# Edits to a nanobody against a YCII-related protein

## The starting design

The starting design is a 125-residue nanobody set against a YCII-related domain-containing protein from Negativicutes. Every structure and binding effect described here is computed rather than measured.

Target: MFIINQTLKAEKIPAGKGEELFKQHVAWFTKHFEAGNFILVGPYTDKEMAGIMISPAESKEAVEKILQEDVYYADGLADYEVRSFTAGKVAANFAEFAGR

Starting nanobody: EVQLLESGGGEVQPGGSLRLSCAASGFDIIYYTMSWYRQAPGKQREWVSTISIGGKTKYAESVKGRFTISRDNAKNTLYLQMSSLRAEDTAVYYCAKGRPPRISLGESEEDYEYWGQGTLVTVKP

Folding the sequences together gives this model.
């Protein structure tokens, strides 16, 4: 499995484009969540303009293709840290924590 | 399509309590700064309280200690718990969605892009 830590480079966002780009970014991760390419998406609460995605993709290359569709990717407006991991334990009640 | 629907307003006696709700649709509130504003008859709209993405809260001095902003991210709903209500709290209360990406904890109206229709709170004299 993969964890993606994304950090937006706020200083690189063109003036007056922040809302427009963010809407496209939200549409992108929502599409991939609904398709099962992301199984968790959320903002960090202790780091500004940063968030986490978890993907069950089978390869880092598959994750990279998903990331390339994000509006922030092509112009280098965000950093993406991708780490590979094994889901060792998963709580049966994990979904109860949505919004926490 | 973004919608903000306030509810919970009504008439209350001085010292009373009300809980306002703002049901959001078309976006997830966990990604935005959210605020309450109010407008008394014949006055400019004034900032009441803000909650950030990370759950930090701020309050106007006139409501501090009496009002509590909160949200339920799973229900996509913002709340304002009002207690010790006074006649000067009589106003239409508005829920507001912050502009992305988050820029500030939002005491300025220009930091907000969508507003609800409002809910009337009347504190009897």
């Amino acid at each position: 499995m993969f964890i993606i830590n994304q950090t937006l480079k706020a200083e690189k966002i063109p003036a007056g484009k922040g809302e427009e780009l963010f809407k496209q970014h939200v549409a992108w991760f929502t599409k991939h969540f609904e398709a099962g390419n992301f199984i968790l998406v959320g903002p960090y609460t202790d780091k500004e303009m940063a968030g986490i995605m978890i993907s069950p993709a089978e390869s880092k290359e598959a994750v990279e293709k998903i990331l390339q569709e994000d509006v922030y990717y092509a112009d280098g407006l965000a950093d993406y840290e991708v780490r590979s991991f094994t889901a060792g334990k998963v709580a049966a009640n994990f979904a109860e924590f949505a919004g926490r | 399509e973004v919608q903000l629907l306030e509810s919970g307003g009504g008439e209350v006696q001085p010292g009373g309590s009300l809980r306002l709700s703002c049901a959001a649709s078309g976006f997830d509130i966990i990604y935005y700064t959210m605020s309450w504003y109010r407008q008394a008859p014949g006055k400019q709209r004034e900032w009441v309280s803000t909650i950030s993405i990370g759950g930090k809260t701020k309050y106007a001095e006139s409501v501090k200690g009496r009002f509590t902003i909160s949200r339920d991210n799973a229900k996509n709903t913002l709340y304002l718990q009002m207690s010790s209500l006074r006649a000067e709290d009589t106003a239409v209360y508005y829920c507001a969605k912050g502009r992305p990406p988050r820029i500030s904890l939002g005491e300025s109206e220009e930091d907000y892009e969508y507003w609800g229709q409002g809910t009337l709170v009347t504190v009897k004299p």

Numbering is sequential along each chain, not by an antibody scheme. In CDR1, Tyr31 lies against target Phe22, Phe29, Gly42 and Pro43, with Tyr32 also on Phe22. Binder Ile30 and CDR2's Ile53 share target Pro43.

In CDR3, Pro100 and Pro101 cover target Leu8, Gly18, Glu19, Phe22 and Met49, while Arg99 and Arg102 form salt bridges with target Glu19 and Glu48, respectively. Framework Asn73 hydrogen-bonds to the backbone of target Gly99.

Each round edits the best design so far and is judged against it.

## Round 1: P100K and Y114F

Pro100 rests on target Glu19 and Phe22, with a backbone hydrogen bond to Glu19; Tyr114, also in CDR3, grazes target Lys23. The variant is a far poorer predicted binder. No reliable pose emerges, so contacts cannot explain the loss.

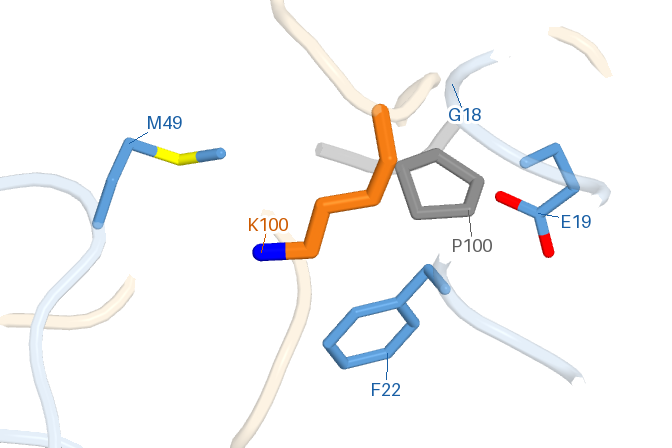
P100K near target Glu19 and Phe22, with the old side chain gray, the new one orange and target residues blue. These views use one predicted model apiece and draw its polar contacts as dashes; the text counts only contacts that most of the models share.

## Round 2: Y32M and R102K

Tyr32 touches target Phe22, and Arg102 pairs with target Glu48. These edits are predicted to impair binding severely. The pose is uncertain, and either the lost aromatic ring or the altered cation could be responsible.

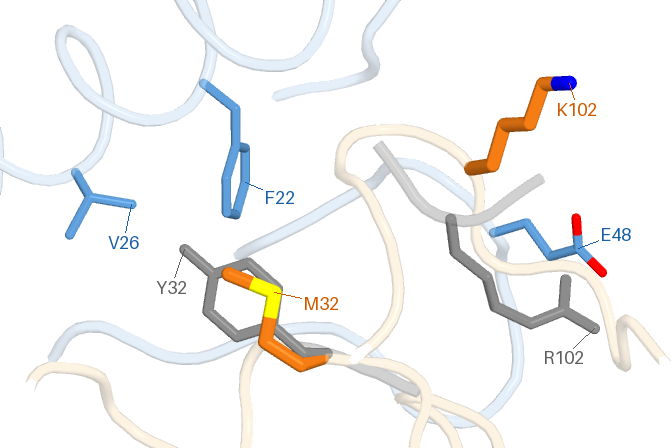
Y32M and R102K with target Phe22, Val26 and Glu48.

## Round 3: I30T

Ile30 leans on target Pro43. Threonine is expected to hurt greatly. There is no dependable pose, but a hydroxyl plausibly suits proline's nonpolar ring poorly.

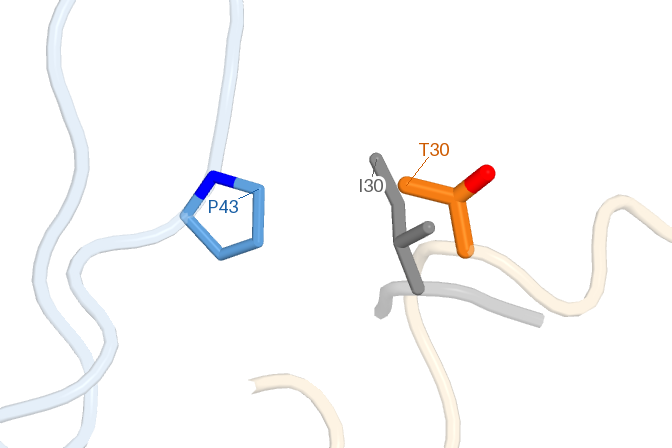
I30T beside target Pro43.

## Round 4: Y32R

Tyr32 sits against target Phe22, on a helix. Arginine is predicted to be very harmful. The binder cannot be placed with confidence; a flexible, charged chain may be a poor substitute for a ring.

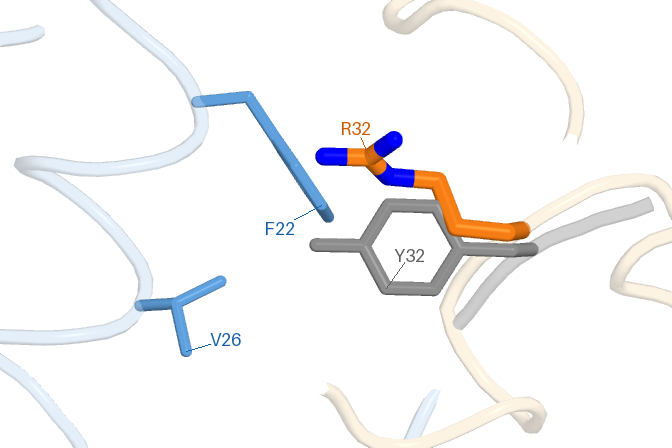
Y32R near target Phe22 and Val26.

## Round 5: Y31W

Still in the starting design, Tyr31 contacts target Phe22, Phe29, Gly42 and Pro43. Tryptophan gives a better predicted binder and is carried forward. It retains those partners and reaches target Val41, suggesting that the larger ring better fills this nonpolar patch between helix and strand.

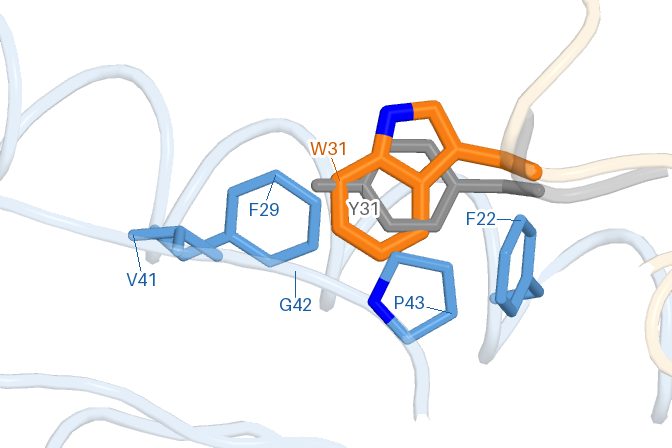
Y31W among target Phe22, Phe29, Val41, Gly42 and Pro43.

## Round 6: Y32N

Asparagine replaces the ring touching target Phe22. Predicted binding is greatly impaired. Asn32 makes no lasting contact, and binder Pro101 loses target Leu8, although binder Pro100 gains a backbone hydrogen bond to target Glu19. Asparagine is probably too short and polar to cover Phe22.

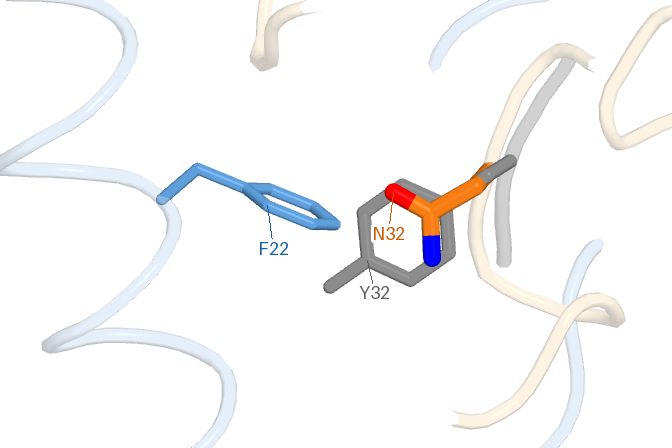
Y32N beside target Phe22.

## Round 7: W31I and I103F

Trp31 spans the patch around target Phe29 and Val41, while CDR3's Ile103 touches target Glu48 and Met49. Together the edits are expected to hurt badly. No trustworthy pose results. Losing the broad ring is a plausible cause, but added bulk at 103 could also matter.

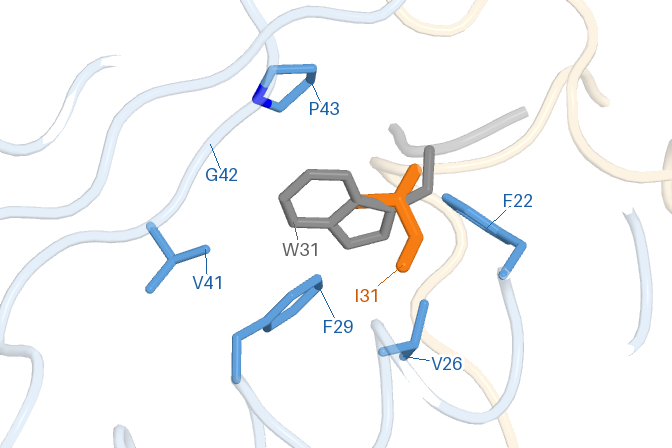
W31I among target Phe22, Phe29, Val41 and Pro43.

## Round 8: Y32F

This edit removes only the hydroxyl from the ring against target Phe22. It is predicted to be harmless but brings no clear gain, so Tyr32 stays. Phenylalanine keeps the contact. Alongside the arginine and asparagine results, this suggests that the ring is what counts.

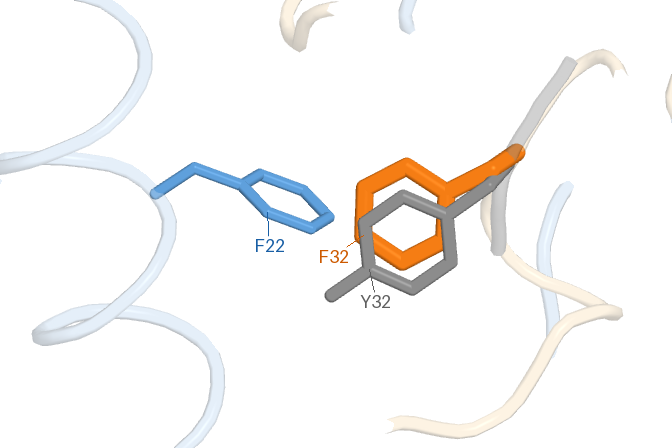
Y32F beside target Phe22.

## Round 9: I30V and E113D

Ile30 touches target Pro43, and CDR3's Glu113 lies near the like-charged target Glu19. The pair is predicted to improve binding, and both edits join Y31W. Val30 still meets Pro43, and Asp113 remains near Glu19, so the contacts neither explain the gain nor credit one edit.

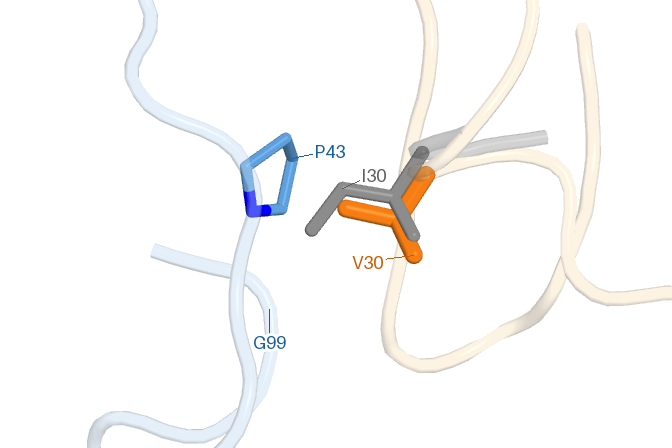
I30V with target Pro43 and Gly99.

## Round 10: W31M and G54M

Trp31 now covers target Phe29, Val41, Gly42 and Pro43; CDR2's Gly54 brushes target Thr45. The result is a much poorer predicted binder. Met31 gains target Phe22 but loses Val41 and Gly42, and binder Pro101 loses target Leu8. Met54 stretches along target Thr45 to Glu48, yet these added contacts apparently cannot compensate.

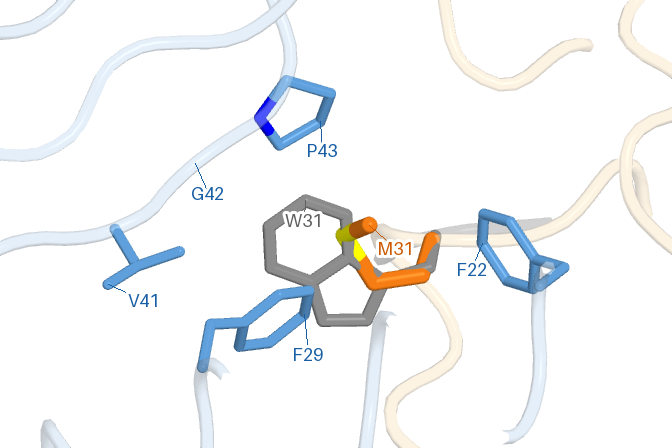
W31M among target Phe22, Phe29, Val41, Gly42 and Pro43.

## Round 11: P100R

Pro100 lies on target Glu19 and Phe22. Arginine is expected to hurt. It finds no steady partner, and binder Pro101 leaves target Leu8 and Gly18. Binder Trp31 picks up target Phe22, and binder Ile103 reaches target Thr45 and Asp46, suggesting that CDR3 shifts without proline's constraint.

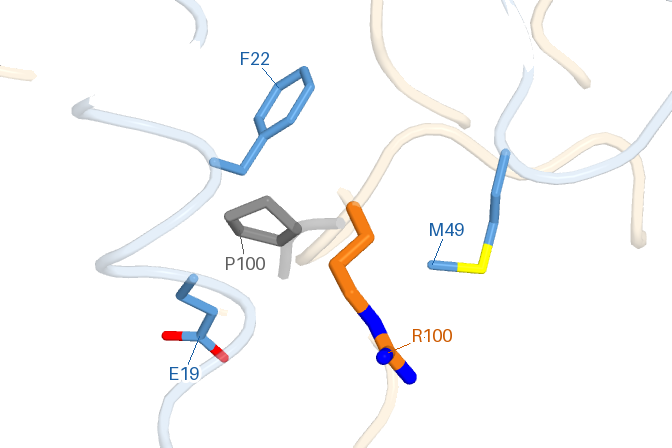
P100R near target Glu19, Phe22 and Met49.

## Round 12: I53F and R102Y

Ile53 rests on target Pro43, while Arg102 now only skims target Met49. The combination is predicted to be very harmful. Phe53 keeps Pro43, and Tyr102 lies against target Glu48 and Met49, hydrogen-bonding to Glu48. These seemingly favorable contacts leave the loss unexplained.

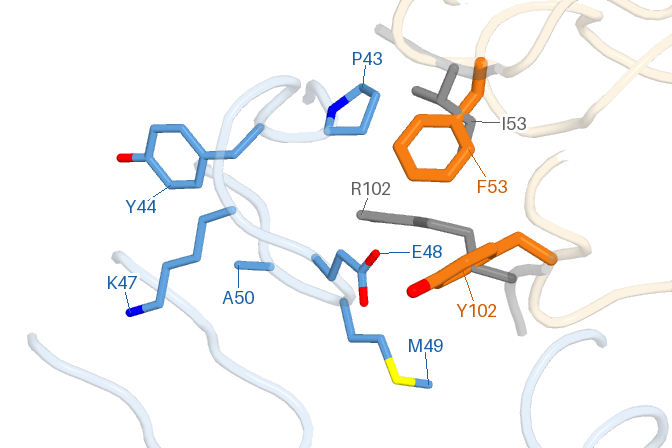
I53F and R102Y with target Pro43, Glu48 and Met49.

## Round 13: P100Y and P101W

Pro100 contacts target Glu19 and Phe22; Pro101 contacts target Leu8, Gly18, Phe22 and Met49. Replacing both is predicted to impair binding. Tyr100 takes up Leu8, Phe22 and Met49, while Trp101 holds only Met49. The bulky rings probably fit less neatly than the compact prolines.

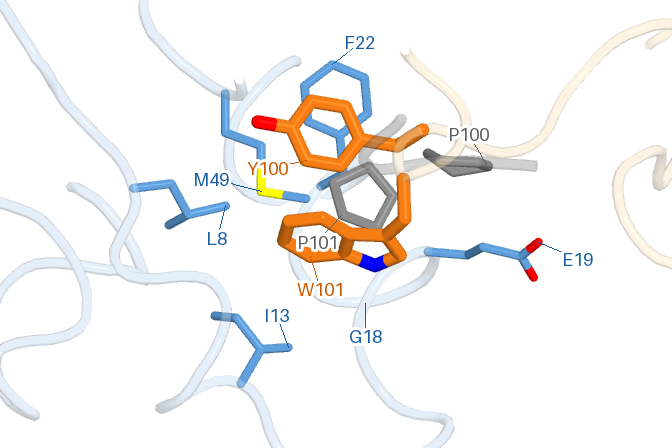
P100Y and P101W with target Leu8, Glu19, Phe22 and Met49.

## Round 14: P100I

Isoleucine replaces the proline on target Glu19 and Phe22. This makes a poorer predicted binder. Ile100 keeps only Glu19, binder Pro101 loses target Leu8 and Gly18, and binder Ile103 gains target Thr45 to Lys47. Being nonpolar is apparently not enough.

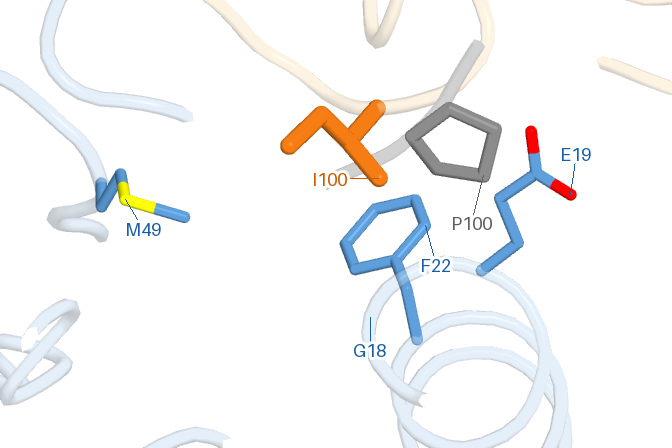
P100I near target Gly18, Glu19, Phe22 and Met49.

## Round 15: P100Y

Tyrosine is now tried alone at the proline touching target Glu19 and Phe22. It is predicted to be harmful. Tyr100 has no stable contact, and binder Pro101 slips off target Leu8 and Gly18, though binder Trp31 gains target Phe22. The loss therefore does not require P101W.

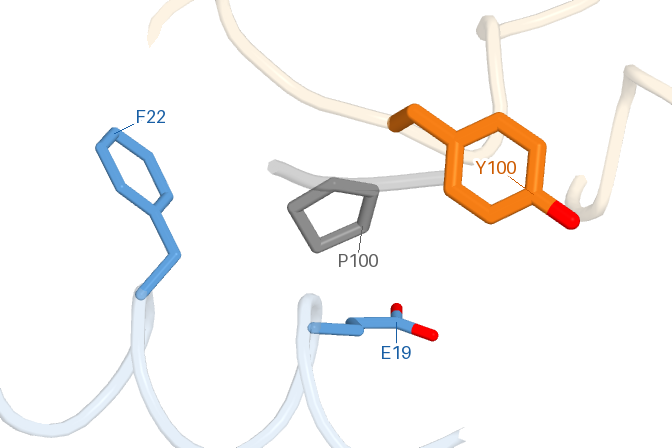
P100Y beside target Glu19 and Phe22.

## Round 16: P100H

Histidine takes proline's place against target Glu19 and Phe22. The edit is expected to hurt. His100 touches target Gly18 and Glu19, while binder Pro101 again loses target Leu8 and Gly18. Such different side chains sharing this effect suggests that Pro100 positions its neighbor.

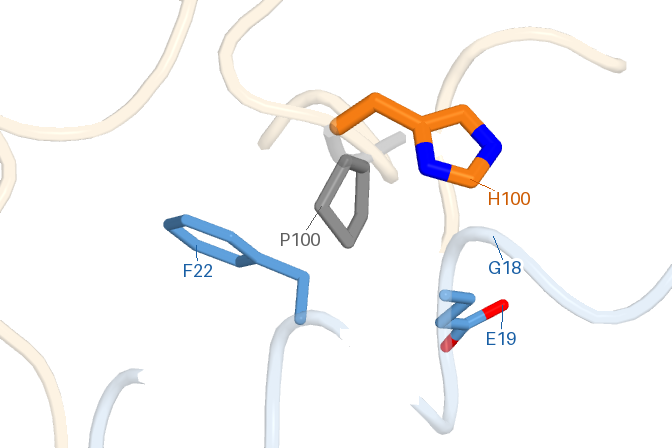
P100H near target Gly18, Glu19 and Phe22.

## Round 17: R99H and P100K

Arg99 forms a salt bridge with target Glu19, which Pro100 touches along with Phe22. These edits are predicted to impair binding sharply. His99 touches Glu19 without the bridge, and Lys100 has no lasting partner. Binder Pro101 loses target Leu8 and Gly18 as binder Ile103 gains target Lys47. The missing charge pair may compound the loss of proline.

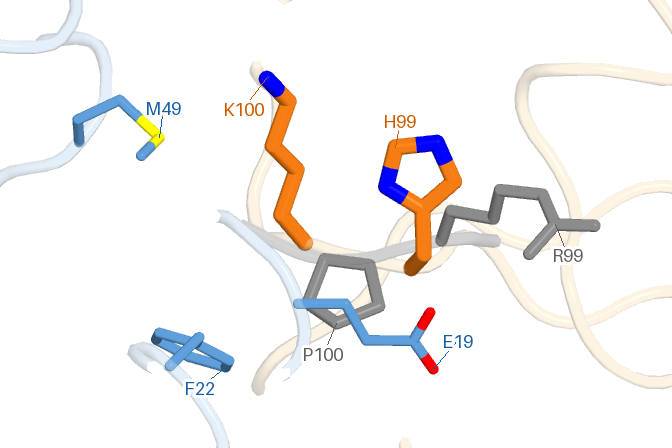
R99H and P100K with target Glu19, Phe22 and Met49.

## Round 18: P100F and R102G

Pro100 sits on target Glu19 and Phe22, and Arg102 grazes target Met49. A poorer predicted binder results. Phe100 retains only Glu19, Gly102 scarcely reaches target Glu48, and binder Pro101 loses target Leu8 and Gly18. This resembles the single edits at 100, although glycine may contribute.

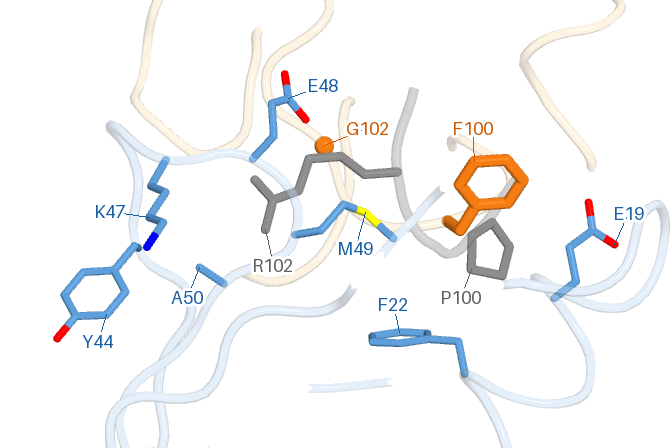
P100F and R102G with target Glu19, Phe22, Glu48 and Met49.

## Round 19: P101N and R102K

Pro101 nestles among target Leu8, Gly18, Phe22 and Met49, and Arg102 brushes Met49. The pair is expected to hurt greatly. Asn101 keeps only Met49, and Lys102 makes no consistent contact. A polar amide probably suits this greasy patch poorly, but neither edit is tested alone.

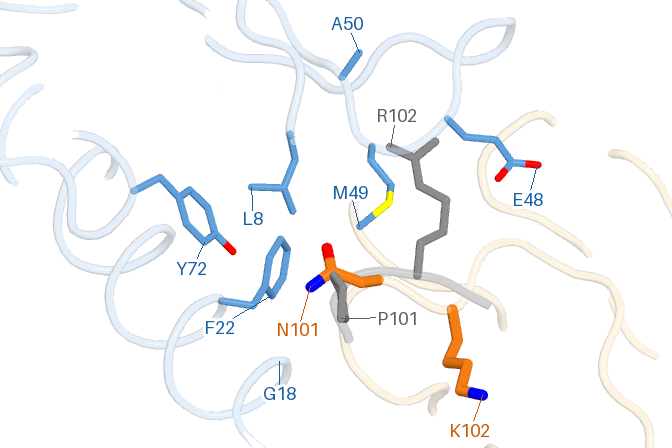
P101N and R102K with target Leu8, Gly18, Phe22 and Met49.

## The best design and what the target wants

The best design overall carries I30V, Y31W and E113D. It is a far better predicted binder than the start, with moderate confidence in its modelled interface.

Final nanobody: EVQLLESGGGEVQPGGSLRLSCAASGFDIVWYTMSWYRQAPGKQREWVSTISIGGKTKYAESVKGRFTISRDNAKNTLYLQMSSLRAEDTAVYYCAKGRPPRISLGESEEDYDYWGQGTLVTVKP

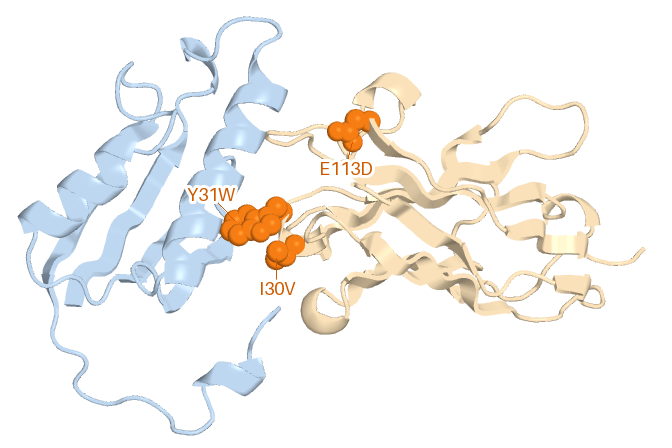
The final complex, with the target pale blue, the binder pale orange and the I30V, Y31W and E113D side chains as orange spheres.

In CDR1, the predictions favor tryptophan at 31, against target Phe29 and the Val41 to Pro43 strand, and tyrosine or phenylalanine at 32, against target Phe22. They favor a branched nonpolar residue at 30, which shares target Pro43 with binder Ile53.

In CDR3, they favor proline at 100, apparently to seat binder Pro101 among target Leu8, Gly18, Phe22 and Met49. Support for binder Ile53, Pro101, Asp113 and the Arg99 salt bridge to target Glu19 comes only from paired edits, and framework Asn73 is untested.

The predictions argue against polar replacements at 30 and 32, smaller side chains at 31, and giving up either proline. Extra contacts with target Thr45 to Glu48 do not appear to make up for disturbing this largely nonpolar core.